# Designing an antibody Fv against a VPA1267 family protein

The target is a VPA1267 family protein from Pseudomonadota, possibly a single domain of it: MANGRQLSRENFETFLVWMASKSDQDFQSLESRGVLSRTKVSRECGFSKSSLDQNPHIKKALRTLESELRDRGVLPSLVKRS

The starting Fv, with VH and VL each numbered sequentially: VH: QVQLVQSGAEVKKPGSSVKVSCRASGGDFFFYMVSWVRQAPGQGLEWMGGILHDFDITHYAQKFQGRVTITADASTSTAYMELSSLRSEDTAVYYCARRDFLFPGSSSGGGGSHPYWGQGTLVTVSS VL: AIRMTQSPSSVSASVGDRVTITCRASQSIRGFLAWYQQKPGKAPKLLIYSASRLQSGVPSRFSGSGSGTDFTLTISSLQPEDFATYYCQQLYVSPGTFGPGTKVDIK

The predicted pose of the binder on its target:
């Protein structure tokens, strides 16, 4: 029986601790095309890109983080595409 | 200036329950955990559990699973830890502590550590 | 859960001494390690986060190093206010486990 809910919570906590350990300069080094590279983020967190992309809490936290980093000038302004 | 103020000391009988409060003031963060950590007399720090604010996700140390309930009330900025079926071994100082995960900057959330601690609440369990 | 150990369990030292405390994790915690100072009757105080980063307001005589499983807290020149108990905590996975503590006493 998979502990998917517990693994999802553990992955989210790992992501939060990882995020909290980064400086603005560290985040700049992870930038790719205006966003944080999901491949680099997942590699540094130690779980798959699929696990990162499919976790709704990580998705919410990443959106919030990227918005804050743009407001602070760490990430470039986002050019919206529809 | 996050400040954590805990409820006062309590004396309890074995078999009863205790509910300790932790009220936060100051600071505004998007994501944080309120952790509960206890320290028996002359002993080390023992993590009991925590609640991830804004996600309503609780984690409990296996030792306390089934006896501890951690809740939060966002309207009063207060977290609670309730420990049931008290024994003399539960006599300890109970601390709340806050982990801040979001608010990146030159000091990016203190590495997910606990920069903010309550003053501690002594719970004495005696017959 | 990740088991944390500390050594020594206590050390007697004089003002001005260099004090080194080690913390070991039962498995890799990368750099997700914090150090705390606790004085009797007081809540713990954060000293070092992310293994080596100094918390705001903490004197520069405190430094941290290490990654993976082995970590060190160093006090380069012990001051009277540094006599306390020191705890490490791993912050890589839940539950965030503390080490058993190292007491630094007057020689």
């Amino acid at each position: 029986m998979a502990n998917g809910r517990q693994l999802s919570r553990e992955n989210f906590e790992t992501f939060l601790v990882w995020m909290a350990s980064k400086s603005d300069q560290d985040f700049q080094s992870l930038e790719s095309r205006g966003v944080l590279s999901r491949t680099k983020v997942s590699r540094e967190c130690g779980f798959s890109k699929s696990s990162l992309d499919q976790n709704p809490h990580i998705k919410k936290a990443l959106r919030t983080l990227e918005s804050e980093l743009r407001d602070r000038g760490v990430l470039p302004s986002l050019v919206k595409r529809s | 200036q996050v400040q954590l103020v805990q409820s006062g000391a309590e004396v309890k009988k074995p078999g009863s329950s205790v509910k300790v409060s932790c009220r936060a003031s100051g600071g505004d963060f998007f994501f944080y955990m309120v952790s509960w950590v206890r320290q028996a007399p002359g002993q080390g720090l023992e993590w009991m559990g925590g609640i991830l604010h804004d996600f309503d996700i609780t984690h409990y140390a296996q030792k306390f699973q089934g006896r501890v309930t951690i809740t939060a009330d966002a309207s009063t900025s207060t977290a609670y830890m309730e420990l049931s079926s008290l024994r003399s071994e539960d006599t300890a100082v109970y601390y709340c502590a806050r982990r801040d995960f979001l608010f990146p900057g030159s000091s990016s959330g203190g590495g997910g550590s606990h920069p903010y601690w309550g003053q501690g609440t002594l719970v004495t369990v005696s017959s | 859960a990740i088991r944390m150990t500390q050594s020594p369990s206590s050390v007697s030292a004089s003002v001005g001494d260099r004090v080194t405390i080690t913390c070991r994790a039962s498995q890799s915690i990368r750099g997700f390690l914090a150090w705390y100072q606790q004085k009797p009757g007081k809540a713990p105080k954060l000293l070092i986060y992310s293994a080596s980063r100094l918390q705001s307001g903490v004197p520069s005589r405190f430094s941290g190093s290490g990654s993976g499983t082995d970590f060190t807290l160093t006090i380069s020149s012990l001051q009277p206010e540094d006599f306390a108990t020191y705890y490490c905590q791993q912050l890589y996975v839940s539950p965030g486990t503390f080490g058993p503590g190292t007491k630094v006493d007057i020689k």

All structures and binding outcomes here are computed predictions, and none has been measured experimentally.

## CDR-H3 and CDR-L3

Round 1 makes VH G105S in CDR-H3, where the glycine only grazes target D24 and R72. The interaction with the target is predicted to be preserved. Serine finds no lasting contact, although VH T58 gains a backbone hydrogen bond to target R9. A small side chain seems tolerated here, and the starting design remains the incumbent.

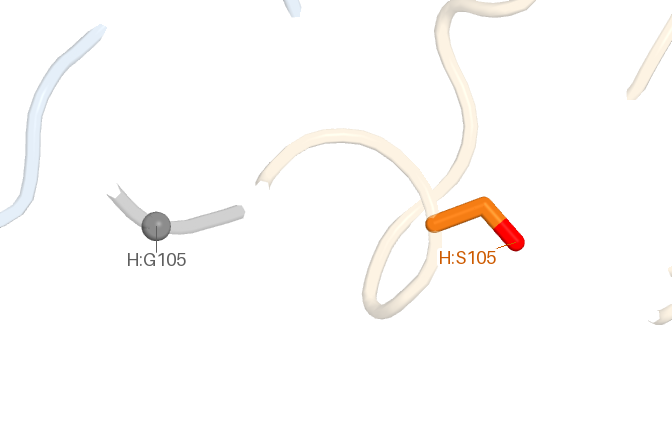
VH G105S, with the old binder laid onto the new pose, the old side chain gray and the new orange; target residues, blue in close-ups, are too distant to appear. These views use one predicted model apiece and draw its polar contacts as dashes; only those that persist from model to model count as bonds in the text.

Round 2 tries VH F101V, replacing a CDR-H3 ring that rests on target L16. The variant is predicted to be strongly affinity-lowering and is dropped. No reliable pose emerges. Valine is hydrophobic but short, and probably cannot cover this helical surface as phenylalanine does.

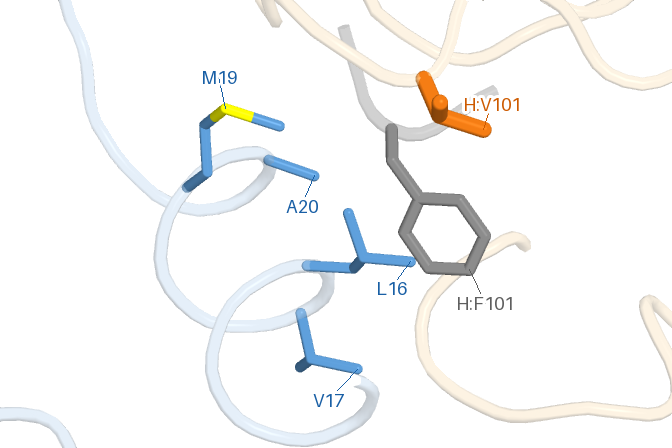
VH F101V beside target L16, V17, M19 and A20.

Round 3 pairs VH G111W with VL Y92S. The glycine forms a backbone-to-backbone hydrogen bond with target A20, while the CDR-L3 tyrosine has no stable target contact. Predicted recognition is much poorer, and neither edit is kept. The complex cannot be modelled with confidence. Tryptophan may crowd the loop's close approach, but the tyrosine's loss could also matter.

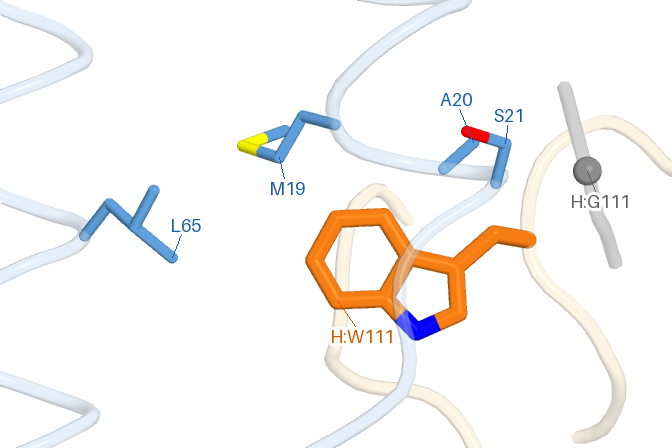
VH G111W near target M19, A20, S21 and L65.

## CDR-H2 and CDR-H3

Round 4 makes VH F55A, removing a CDR-H2 ring that lies against target F12, H57 and K60. Should it be adopted, the target is expected to be held about equally tightly, so the incumbent stays. Alanine merely brushes target F12 and H57, and VH F30 loses target E68. Evidently the ring contributes less than its contacts suggest.

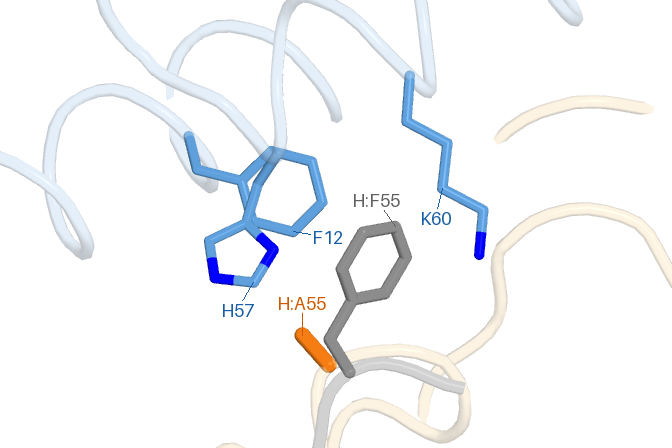
VH F55A with target F12, H57 and K60.

Round 5 combines VH I57E/S108Y. The CDR-H2 isoleucine sits against target R9, F12 and H57, and the CDR-H3 serine skims target A20, K22 and S23. Compared with the incumbent, the pair produces far looser predicted binding and is discarded. There is no dependable pose. A charge beside target F12 may be costly, as may added bulk at VH 108; the effects cannot be separated.

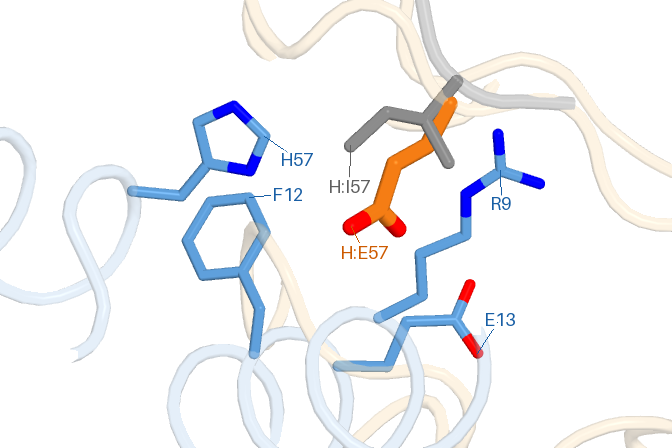
VH I57E, laid onto the earlier design's pose, with target R9, F12, E13 and H57.

Round 6 tests VH F101L, again changing the ring on target L16. The modelled interaction is greatly weakened, and phenylalanine stays. This variant also lacks a trustworthy pose. Since neither valine nor leucine substitutes, the position probably needs a broad, flat ring as well as hydrophobicity.

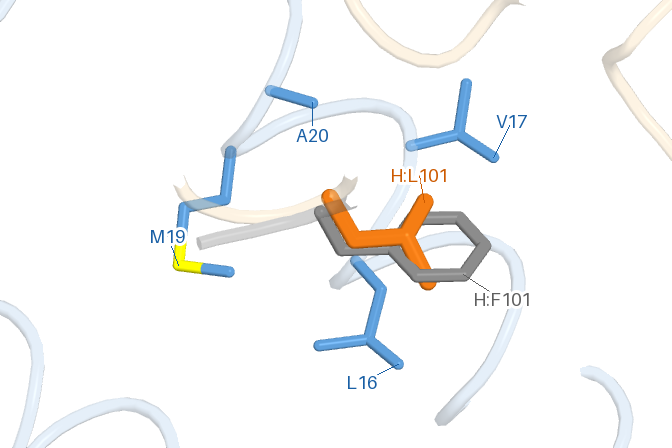
VH F101L beside target L16, V17, M19 and A20.

Round 7 introduces VH P104K in CDR-H3, where proline just reaches target R72. The variant is predicted to be affinity-enhancing and becomes the incumbent. Lysine lightly touches target E68, VH G105 gains a backbone hydrogen bond to that glutamate, and VH L52 meets target F12. The VH H59 contact with target E13 and the VH G111 bond to target A20 disappear. Removing proline may let the loop settle differently, with the positive charge suiting the nearby acid.

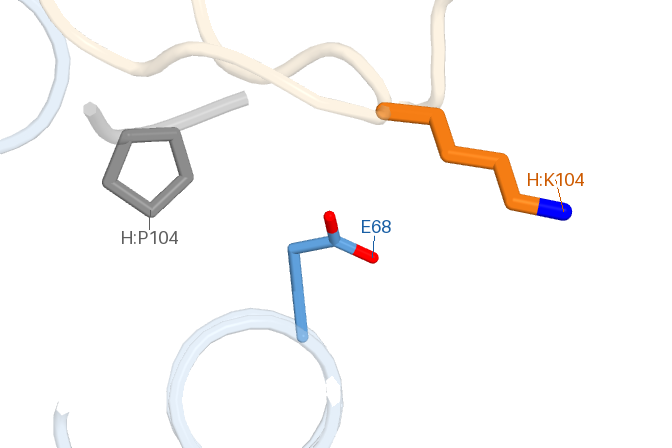
VH P104K near target E68, with the old binder laid onto the new pose.

## Charged residues in CDR-H3 and CDR-L2

Round 8 joins VH D100G with VL R53S. The CDR-H3 aspartate grazes target A20, and the CDR-L2 arginine forms a salt bridge with target D26. Recognition is predicted to be far poorer, so both are rejected. No convincing pose is found. Serine cannot supply the arginine's charge and glycine may loosen the loop, so either could be responsible.

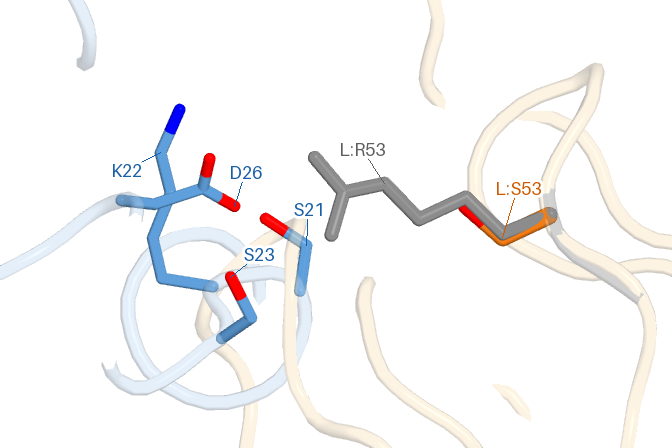
VL R53S, laid onto the earlier design's pose, with target S21, K22, S23 and D26.

Round 9 makes VH R99I, replacing a CDR-H3 arginine that is salt-bridged to target E13. With this edit, the target is expected to be held more weakly, and the incumbent stands. Isoleucine makes no lasting contact; VH H59 returns to target E13, while VH L52 leaves target F12. The lost charge pairing is a plausible cause, though arginine may also support the loop's shape.

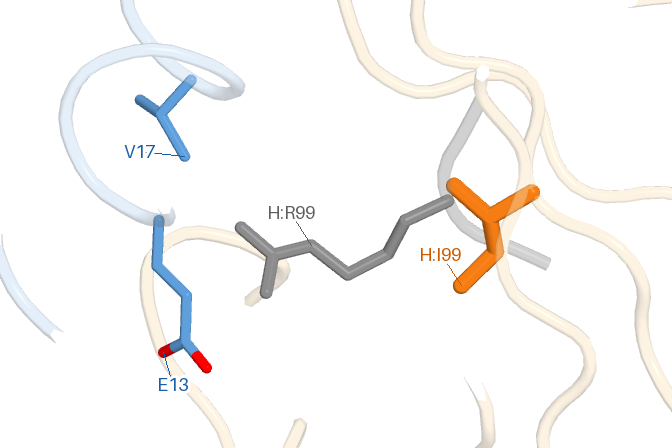
VH R99I with target E13 and V17.

## Aromatic residues across the VH loops

Round 10 tries VH F55L/F101D. The first ring contacts target F12, H57 and K60, and the second now covers target L16 and V17. Against the incumbent, the pair gives much looser computed binding and is set aside. The pose is unreliable. Given the earlier results at both positions, aspartate facing a hydrophobic patch is the likelier cause, though it is not tested alone.

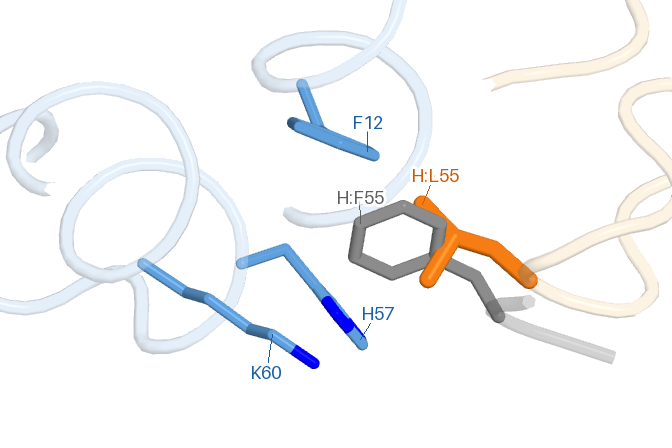
VH F55L with target F12, H57 and K60.

Round 11 tests VH F31M/F55I. F31, in CDR-H1, leans on target A61 and T64, and F55 on target F12, H57 and K60. The predicted interaction is weakened, and neither edit carries forward. Methionine retains both partners, whereas isoleucine keeps only target H57. Because alanine was tolerated at VH 55, those lost contacts are an incomplete explanation; isoleucine's branching or methionine's flexibility may be involved.

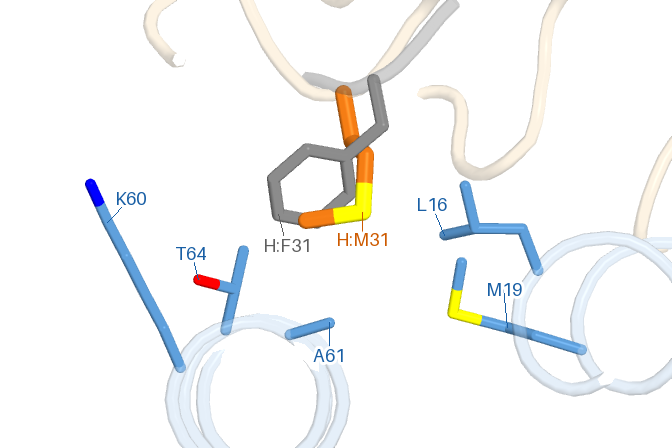
VH F31M among target L16, M19, K60, A61 and T64.

## CDR-H2 and CDR-L3

Round 12 combines VH F55Y with VL S94F. The phenylalanine lies against target F12, H57 and K60, while the CDR-L3 serine brushes target E13. This variant is predicted to raise affinity, and both edits enter the incumbent. Tyrosine keeps target F12 and H57, VL F94 rests against target E13, and VH S107 reaches target F27. VH L52 loses target F12 and the VH R99 salt bridge goes, so that bridge is not indispensable. Broader coverage of the helix may compensate, but neither edit can be credited alone.

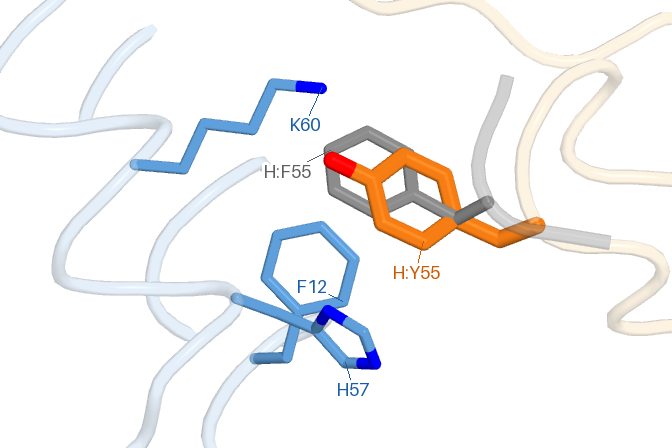
VH F55Y with target F12, H57 and K60.

Round 13 makes VL L91A in CDR-L3, where leucine has only marginal contact with target V17. Modelled recognition is poorer, so leucine is retained. Alanine touches the same valine lightly, and the contacts do not explain the decline. Leucine may help position the neighbouring loops.

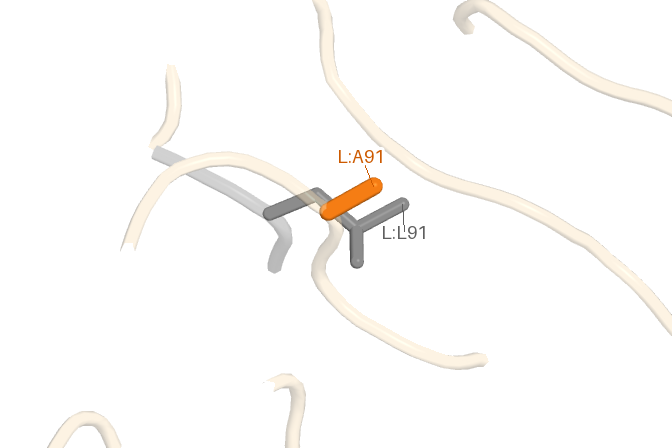
VL L91A, with no target residue close enough to be drawn.

Round 14 introduces VH I57F, at a point when isoleucine's only firm partner is target R9. With this edit, the target is predicted to be held more tightly, and the variant becomes the incumbent. Phenylalanine spans target R9, F12, E13 and H57. VH F31 gains target M19, VH L52 regains target F12, and VH D54 forms a backbone hydrogen bond to target K60, although CDR-H3 gives up contacts with target V17, T64 and D24. The larger ring probably fills the space between the helices better.

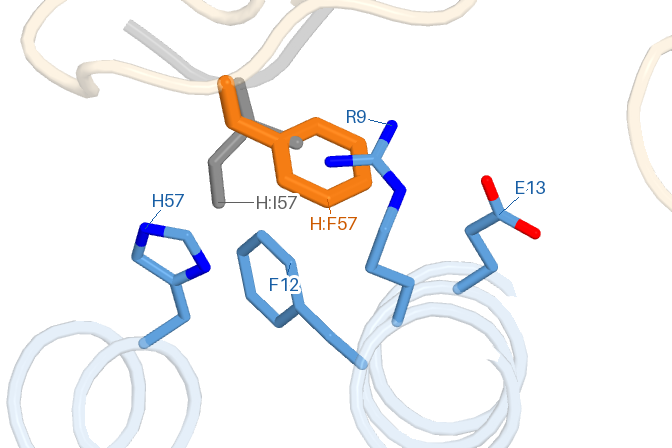
VH I57F with target R9, F12, E13 and H57, the old binder laid onto the new pose.

Round 15 tries VL L91I/F94T. Leucine grazes target V17, and phenylalanine covers target E13 and V17. Relative to the incumbent, the pair yields looser predicted binding and is not kept. Isoleucine still grazes the valine, and threonine hydrogen-bonds to target E13. Among shifts elsewhere, VH F101 regains target V17, but VH D54 and Y55 both lose target K60. A small polar group may be a poor trade for the ring, although position 91 has already shown sensitivity by itself.

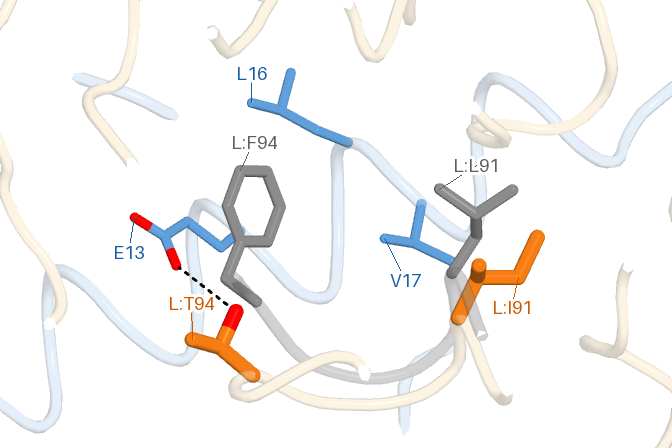
VL L91I/F94T with target E13, L16 and V17.

## CDR-H1

Round 16 makes VH F30S/Y32A. F30 lies against target T64 and E68, while Y32 has no persistent target contact. The interaction is predicted to be strengthened, and both edits are adopted. Serine only skims the ring's former partners, and alanine makes no steady contact. VH F31 gains target L65 and VH L102 gains target F27, while VH Y55 loses a hydrogen bond to the backbone of target A61. Less bulk may let the neighbouring hydrophobic residues seat better, though the individual effects are unknown.

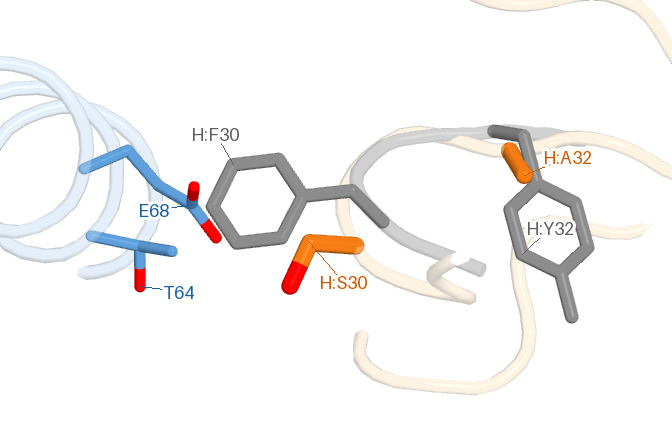
VH F30S/Y32A near target T64 and E68.

## The assembled interface

The best design carries VH F30S/Y32A/F55Y/I57F/P104K and VL S94F. It has a confidently modelled interface and far better predicted binding than the start.

Its sequence: VH: QVQLVQSGAEVKKPGSSVKVSCRASGGDFSFAMVSWVRQAPGQGLEWMGGILHDYDFTHYAQKFQGRVTITADASTSTAYMELSSLRSEDTAVYYCARRDFLFKGSSSGGGGSHPYWGQGTLVTVSS VL: AIRMTQSPSSVSASVGDRVTITCRASQSIRGFLAWYQQKPGKAPKLLIYSASRLQSGVPSRFSGSGSGTDFTLTISSLQPEDFATYYCQQLYVFPGTFGPGTKVDIK

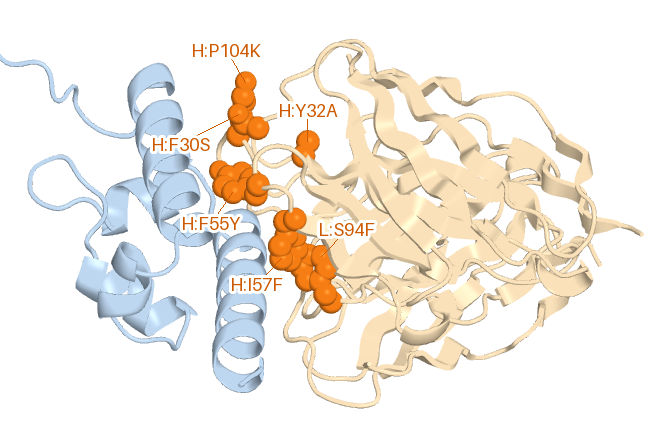
The whole final complex, with the target pale blue, the binder pale orange and side chains that differ from the start as orange spheres.

## What this target wants

The predictions favor aromatic and hydrophobic coverage of the target's helices. The clearest preferences are phenylalanine at VH 101, over target L16 and A20, and at VH 57, across target R9, F12, E13 and H57. Around them, VH F31 and L102 share target M19 and L65, and VH L52 covers target F12 and L16. VH Y55 and VL F94 are favored as a pair, although position 55 earlier tolerates alanine.

The models also favor lysine over proline at VH 104, and small residues at VH 30 and 32 taken together. The glycine-rich stretch of CDR-H3 offers backbone hydrogen bonds to target A20 and D24. VH R99 and VL L91 are worth retaining, even without prominent contacts in the final complex.

The predictions argue most firmly against smaller aliphatic residues at VH 101. With less certainty, because the edits come in pairs, they disfavor acids at VH 57 or 101, bulky rings at VH 108 or 111, and the loss of VH D100 or VL R53.